# Substitutions in a nanobody against a Naegleria Nudix hydrolase domain-containing protein

Target sequence: MSTTNSSQMHSQTDHHHSSNTKTYRNPSLTVDAIVPVRVHQSHNIDDEGSFHICLITRARDPFKSCLAFPGGFVDYGEDPEIAVLRELEEETHLKVSESKTLEEGRKNLQLITVAGNPQRDPRRHTVSVVYAVKLEGPYALRNLKADDDAESVSFYPLSSLVKGVEYQLAFDHQMILEKFAKWFNDVGKDQEFYYEMEVDEHL

Starting nanobody, numbered sequentially: DVQLVESGGGLVQPGGSLRLSCAASESIYGLGMMAWYRQGPGEQRELVAVITSRGTASYADSVKGRFTISRDNAKNMVYLLMSNLRPEDTAVYYCNRYLDGPWGQGTQVTVSS

Folding the sequences together gives this model.
């Protein structure tokens, strides 16, 4: 759920706000999660097609039916690192670990980028803090399920996603994916920053 | 570099309609998402509408229900049909790839009685 009531107005007739209260037109702060998974057959570690990313299918405008990273608005008083883990769980039922709290799961985050183009969202000016999330533990993917705000959720081959032809990503998520892919190829793979899917765990 | 030329602007009364056109120098099918932006007097440029390569359109709240973006891949054209125009729609309108620059000259739309 997002708050659609961003404070943006200095009403000329609303004298209640003319005294000691200022209303600022601040961008909305959001977060997005990138969850890399390596699909079975670990003996073939150089197989580019073995890596997949978790994406939801959007149920509502804008970009209805396009793919998007799980994500959402940061609540007032909430750390973005907590927000991204909360939104991931809410939208996909994925947790960093069944044995970890959200606070403990912060160690499994890698900051990828801050997406700040003021025009990236047709609804309003949003800024997204984007994290890669490393899941851990056996059968971490078994609970995957789309939230009411998404039409569906699944994993998609990273190699196909970066080509930008087969899948339609919402907002600036194609550009975000490209930044993730560069980091992943340069650093993330060597650090094993991905969940290794269990042999009998199905996608 | 692809070149995009906007046209169709003009002076119109409130409640009127205009259709803006954007001609591309190469196939827009391969350009991906296309968008219309506008910049009013003293304002920052804002996104008005975006259309995916497959035809899904999204709109800024201020124009939803009044504007329609469309694309004709065969003619390399992007359109913005503007209906029920208001004075606050007065702006220079620009066509571009979604979230890309540089910007062309744009086409002026003036809504005045």
């Amino acid at each position: 759920m997002s708050t659609t009531n961003s404070s943006q107005m200095h009403s000329q007739t609303d004298h209640h706000h003319s005294s000691n209260t200022k209303t600022y037109r601040n961008p909305s702060l959001t977060v997005d999660a990138i969850v890399p998974v390596r699909v079975h057959q670990s003996h073939n570690i150089d197989d580019e097609g073995s890596f997949h990313i978790c994406l939801i299918t959007r149920a509502r405008d804008p970009f209805k039916s396009c793919l998007a990273f799980p994500g959402g608005f940061v609540d007032y008083g909430e750390d973005p690192e907590i927000a991204v883990l909360r939104e991931l769980e809410e939208e996909t039922h994925l947790k960093v670990s069944e044995s970890k709290t959200l606070e403990e799961g912060r160690k499994n985050l890698q900051l990828i980028t801050v997406a700040g183009n003021p025009q990236r969202d047709p609804r309003r000016h949003t800024v997204s803090v984007v994290y890669a999330v490393k899941l851990e533990g056996p059968y971490a993917l078994r609970n995957l399920k789309a939230d009411d705000d998404a039409e569906s959720v699944s994993f998609y081959p990273l190699s196909s996603l970066v080509k930008g032809v087969e899948y339609q990503l919402a907002f600036d998520h194609q550009m975000i994916l490209e930044k993730f892919a560069k980091w992943f190829n340069d650093v993330g793979k060597d650090q094993e920053f991905y969940y290794e899917m269990e042999v009998d765990e199905h996608l | 570099d692809v070149q995009l030329v906007e046209s169709g602007g003009g002076l119109v009364q409130p409640g009127g309609s205009l259709r803006l056109s954007c001609a591309a120098s190469e196939s827009i099918y391969g350009l991906g998402m296309m968008a219309w932006y506008r910049q009013g007097p003293g304002e920052q440029r804002e996104l008005v509408a975006v259309i995916t390569s497959r035809g899904t359109a999204s709109y800024a709240d201020s124009v939803k229900g009044r504007f329609t973006i469309s694309r004709d891949n065969a003619k390399n054209m992007v359109y913005l049909l503007m209906s029920n125009l208001r004075p606050e729609d007065t702006a220079v309108y620009y066509c571009n790839r979604y979230l890309d620059g540089p910007w062309g000259q744009g086409t002026q739309v003036t809504v005045s009685s």

All structures and binding effects here are computed estimates that only experiments could confirm.

## T52E

Is T52E a predicted upgrade over the starting design?

Result: No, it is a large downgrade. The binder's Thr52, in CDR2, packs against target Gln168, but the glutamate variant has no reliable pose. A longer, charged side chain may fit poorly here. The starting design remains the incumbent.

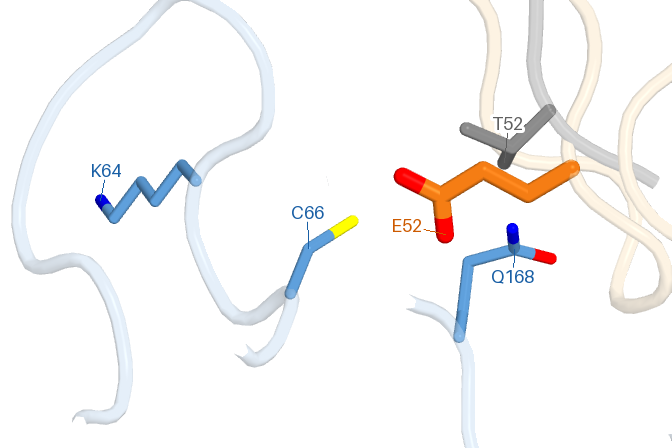
T52E near target Lys64, Cys66 and Gln168, with the old side chain gray, the new one orange and target residues blue. Dashes in these pictures mark polar contacts in a single prediction; the discussion ignores those that don't recur across predictions.

## Y98F

In predicted binding, is Y98F an improvement or a regression?

Result: An improvement. The binder's Tyr98, in CDR3, rests against target Phe63 and Phe171 and hydrogen-bonds to the Arg120 backbone. Phenylalanine gives up that bond but packs against all three residues. The ring seems to matter more than the hydroxyl, which can be costly to bury. Y98F joins the incumbent.

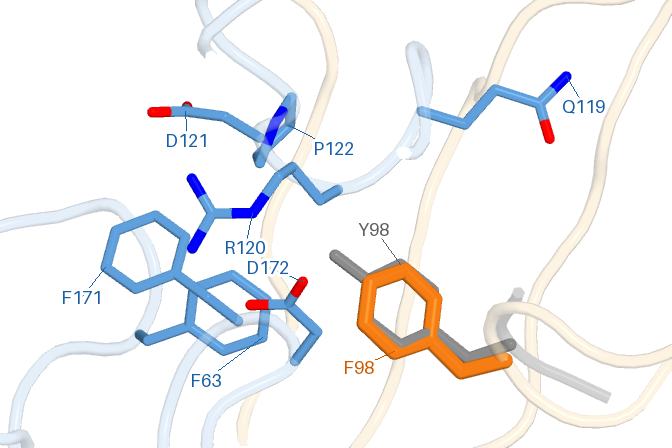
Y98F among target Phe63, Arg120 and Phe171.

## L99V

Does L99V improve predicted affinity for the target?

Result: No, predicted affinity drops sharply. The binder's Leu99, in CDR3, contacts target Gln119, Arg120 and Asp172 in loops and Met175 in a helix. With valine, the complex cannot be modelled confidently. Valine is shorter and branches nearer the backbone, so it may not fill the same space.

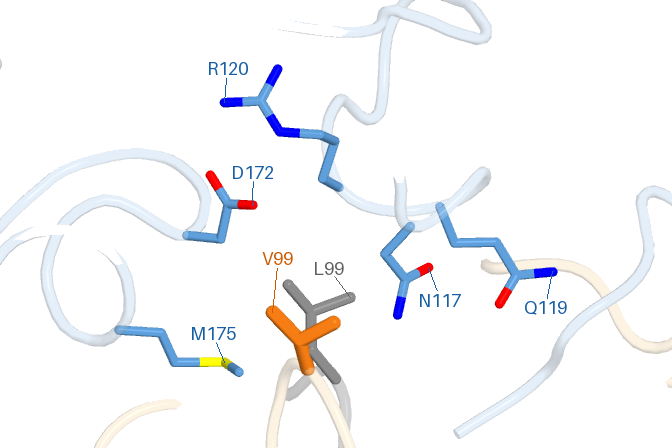
L99V beside target Gln119, Arg120, Asp172 and Met175.

## M33L+L99I

Is M33L+L99I predicted to bind worse than the incumbent?

Result: Yes, much worse. The binder's Met33, in CDR1, lies against target Phe63, while Leu99 reaches Met175 and its neighbors. Both substitutions stay hydrophobic, yet no dependable pose emerges. Shape may matter as well as greasiness, though neither substitution can be blamed individually.

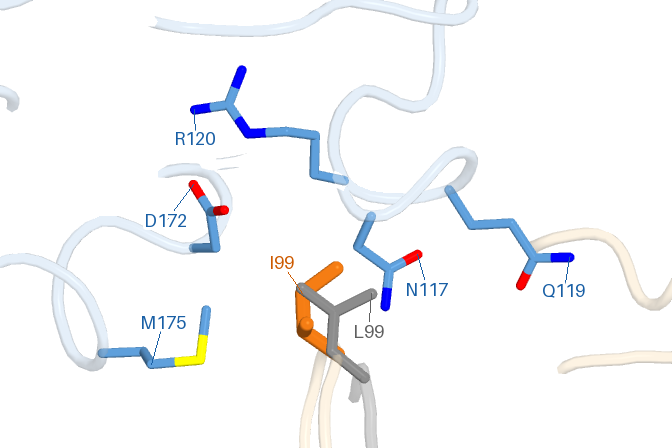
L99I beside target Gln119, Arg120, Asp172 and Met175.

## T52L

Is T52L an upgrade over the incumbent in modelled binding?

Result: No, it is a steep downgrade. In the incumbent, Thr52 only grazes target Cys66 and Gln168; with leucine, the binder's placement becomes uncertain. Charged and hydrophobic replacements both fare badly, suggesting limited room or a need for threonine's particular geometry.

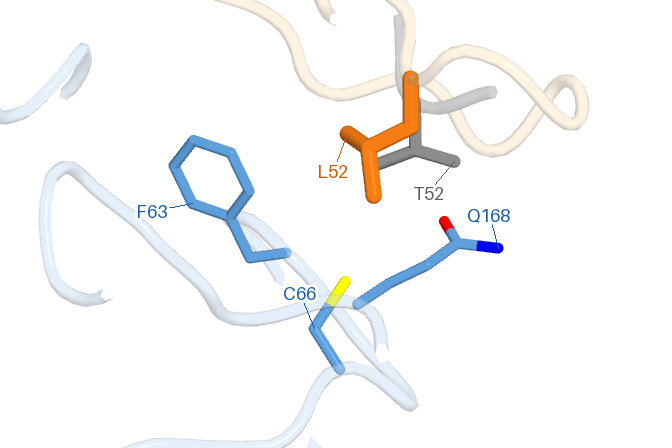
T52L near target Phe63, Cys66 and Gln168.

## R54T+L99N

Is R54T+L99N a predicted improvement or regression?

Result: A severe regression, with no trustworthy pose. The binder's Arg54, in CDR2, hydrogen-bonds to the backbone of target Glu166 and packs against Gln168. Threonine lacks its reach and charge, while asparagine puts a polar amide where Leu99 meets target Met175. Either could be responsible.

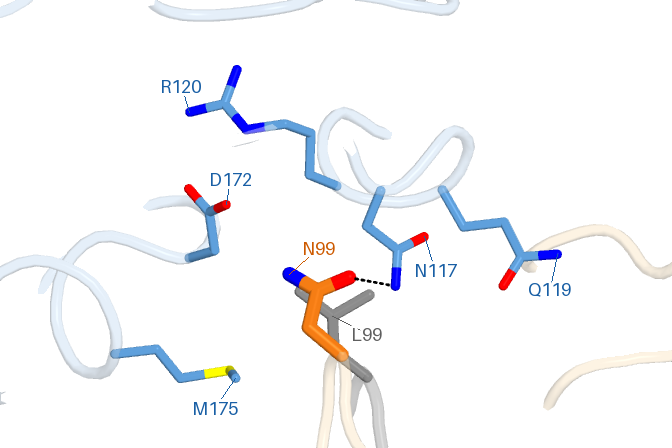
L99N beside target Gln119, Arg120, Asp172 and Met175.

## S53T+S58Y

Does S53T+S58Y raise the computed affinity?

Result: No, computed affinity falls steeply. In the binder's CDR2, Ser53 makes a backbone hydrogen bond with target Gln168, and Ser58 touches Pro62 and bonds to the Phe63 backbone. The variant cannot be placed reliably. Tyrosine may crowd the site that Ser58 fits, but the effects are not separated.

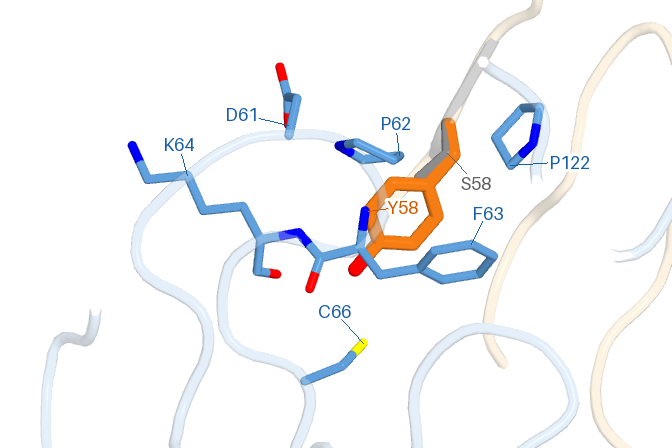
S58Y, overlaid on the earlier design's pose, near target Pro62 and Phe63.

## M33E+L99A

Is M33E+L99A worse than the incumbent in predicted binding?

Result: Yes, far worse, and its pose is unresolved. Glutamate brings a charge to where the binder's Met33 meets target Phe63, and alanine removes most of the side chain that reaches target Met175. Both plausibly cost hydrophobic packing.

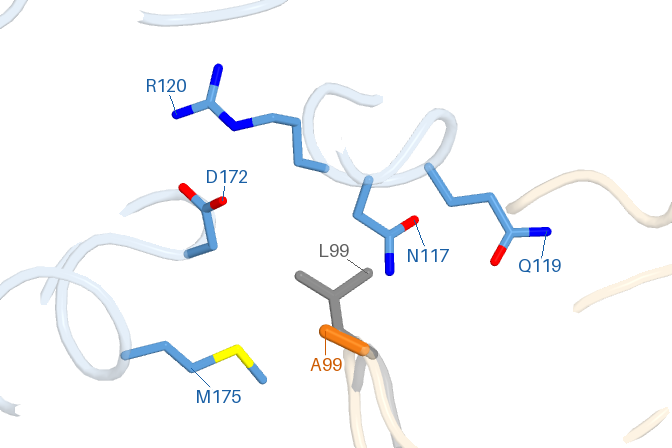
L99A, overlaid on the earlier design's pose, near target Arg120, Asp172 and Met175.

## F98L+L99V

Is F98L+L99V an expected upgrade for binding?

Result: No, it is a major downgrade, without a credible pose. The pair removes the binder's ring beside target Phe63 and Phe171 and shortens the side chain beside Met175. Since L99V alone is already very damaging, this says little about F98L.

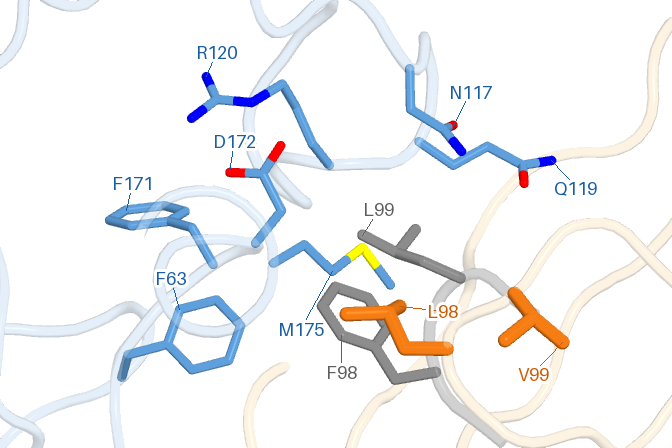
F98L+L99V, overlaid on the earlier design's pose, near target Phe63, Arg120, Phe171 and Met175.

## M33Y+S53Y

In modelled binding, is M33Y+S53Y an improvement or a regression?

Result: An improvement. The binder's Tyr33 keeps methionine's contact with target Phe63 and adds a hydrogen bond to the Leu169 backbone. Where Ser53 bonded only to target Gln168, Tyr53 bonds to the backbone of Gly164, Val165 and Tyr167 and packs against Val165 and Gln168. The binder's Thr52 and Arg54 also gain hydrogen bonds to Gln168, and Ser58 gains packing against Phe63.

Tyrosine can both pack and bond to exposed backbone, which may suit this target loop, although the credit cannot be divided. Both substitutions join Y98F in the incumbent.

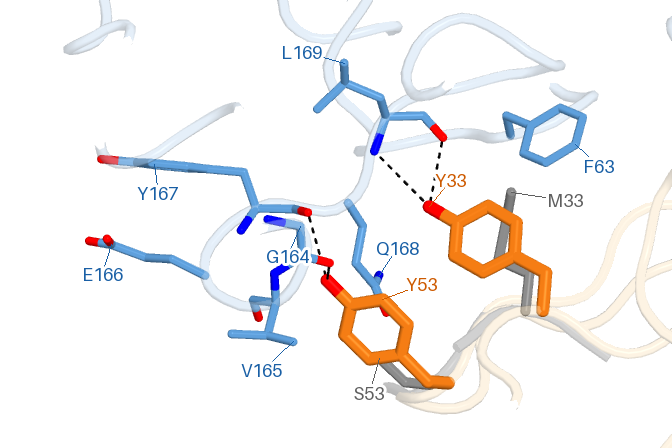
M33Y+S53Y beside target Phe63 and the stretch from Gly164 to Leu169.

## L99G

Does L99G improve predicted affinity over the incumbent?

Result: No, predicted affinity drops heavily. The binder's Leu99 now contacts target Asn117 as well as Gln119, Arg120, Asp172 and Met175. The glycine variant has no convincing pose. Removing the side chain probably empties this site and may loosen CDR3.

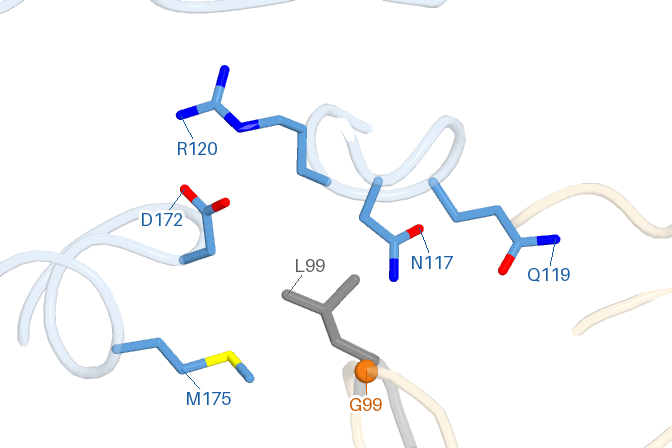
L99G, overlaid on the earlier design's pose, near target Asn117, Arg120 and Met175.

## Y53F+F98L

Is Y53F+F98L predicted to be worse at binding?

Result: Yes, far worse, with its placement in doubt. Binder position 53 loses the hydroxyl available to bond with the target's Gly164–Tyr167 backbone. Position 98 loses the ring that contacts target Phe63, Arg120 and Phe171. Lost aromatic packing is a plausible cause, but neither substitution is tested alone.

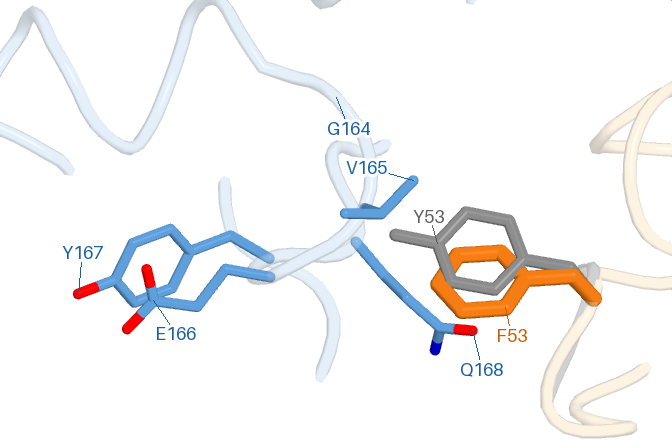
Y53F, overlaid on the earlier design's pose, near target Gly164, Val165 and Tyr167.

## R54N+L99T

Is R54N+L99T a predicted upgrade over the incumbent?

Result: No, it is a large downgrade. The binder's Arg54 now hydrogen-bonds to target Val165, Glu166 and Gln168, a span asparagine may be too short to cover. Threonine is smaller and more polar than Leu99. No firm pose emerges, and the change at 99 could be enough to explain that.

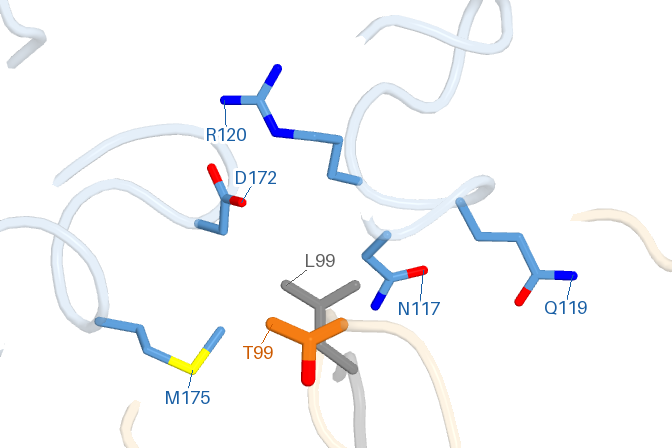
L99T beside target Gln119, Arg120, Asp172 and Met175.

## Y53N+Y59F

In computed binding, is Y53N+Y59F an improvement or a regression?

Result: Neither; it performs on par, and the incumbent stays. The binder's Asn53 loses tyrosine's backbone bonds and only brushes target Gln168. Position 59, also in CDR2, skims target Pro122 with either ring. The contacts do not explain the tie, which suggests that Tyr53's bonds are dispensable and Tyr33 may matter more.

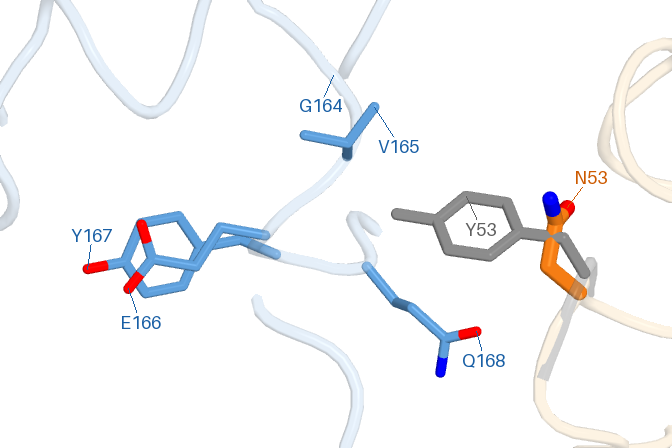
Y53N near target Gly164, Val165, Tyr167 and Gln168.

## V50L

Does V50L increase the expected affinity?

Result: No, expected affinity drops greatly. The binder's Val50, in CDR2, packs against target Phe63, as do Tyr33, Ser58 and Phe98. With leucine, the binding mode is uncertain. The longer side chain may overfill this shared space.

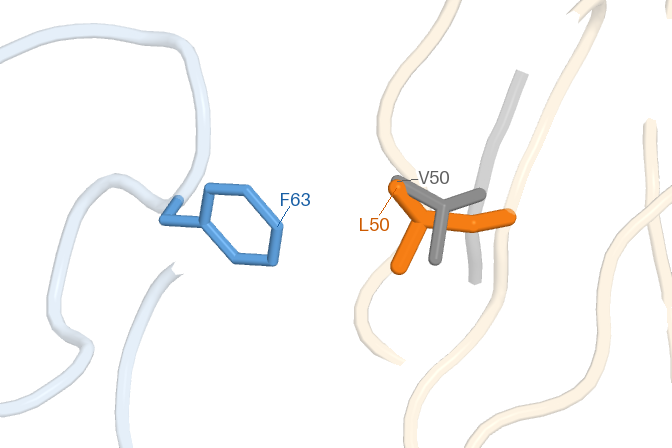
V50L beside target Phe63.

## The best design

The final incumbent carries M33Y+S53Y+Y98F and is predicted to bind better than the start, with moderate confidence in its modelled interface.

Final sequence: DVQLVESGGGLVQPGGSLRLSCAASESIYGLGYMAWYRQGPGEQRELVAVITYRGTASYADSVKGRFTISRDNAKNMVYLLMSNLRPEDTAVYYCNRFLDGPWGQGTQVTVSS

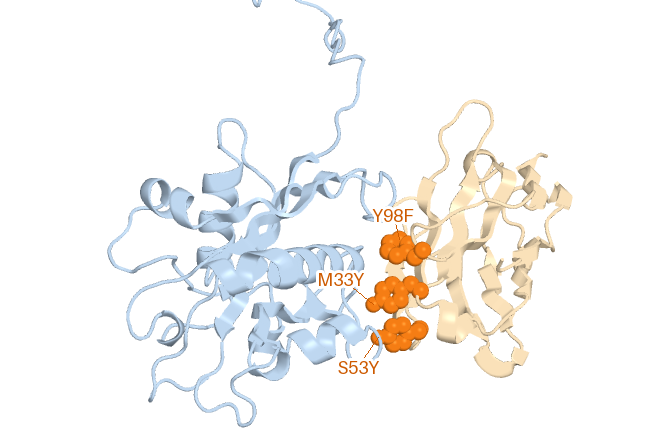
The final complex, with the target pale blue, the binder pale orange and the substituted side chains as orange spheres.

## What this target wants

The predictions favor close packing around target Phe63. On the binder, that means phenylalanine at 98, compact valine at 50 and tyrosine at 33, whose benefit is seen only together with Tyr53. They also favor leucine at 99, against target Gln119, Arg120, Asp172 and Met175. Every variant replacing it fares far worse, including valine and glycine tested alone.

Along the target's Gly164–Leu169 loop, the predictions favor small, polar Thr52 on the binder, while position 53 appears to accept tyrosine or asparagine. Arg54 and Ser58 bond to target backbone and seem worth keeping, though both are changed only in pairs. The binder's framework adds untested contacts: Tyr37, Arg45 and Leu47 around target Gln119 and Pro122, and a salt bridge from Lys64 to target Asp61.

The changes to avoid, on these predictions, are shrinking or reshaping Leu99, enlarging Val50 or Thr52, and probably removing the ring at 98.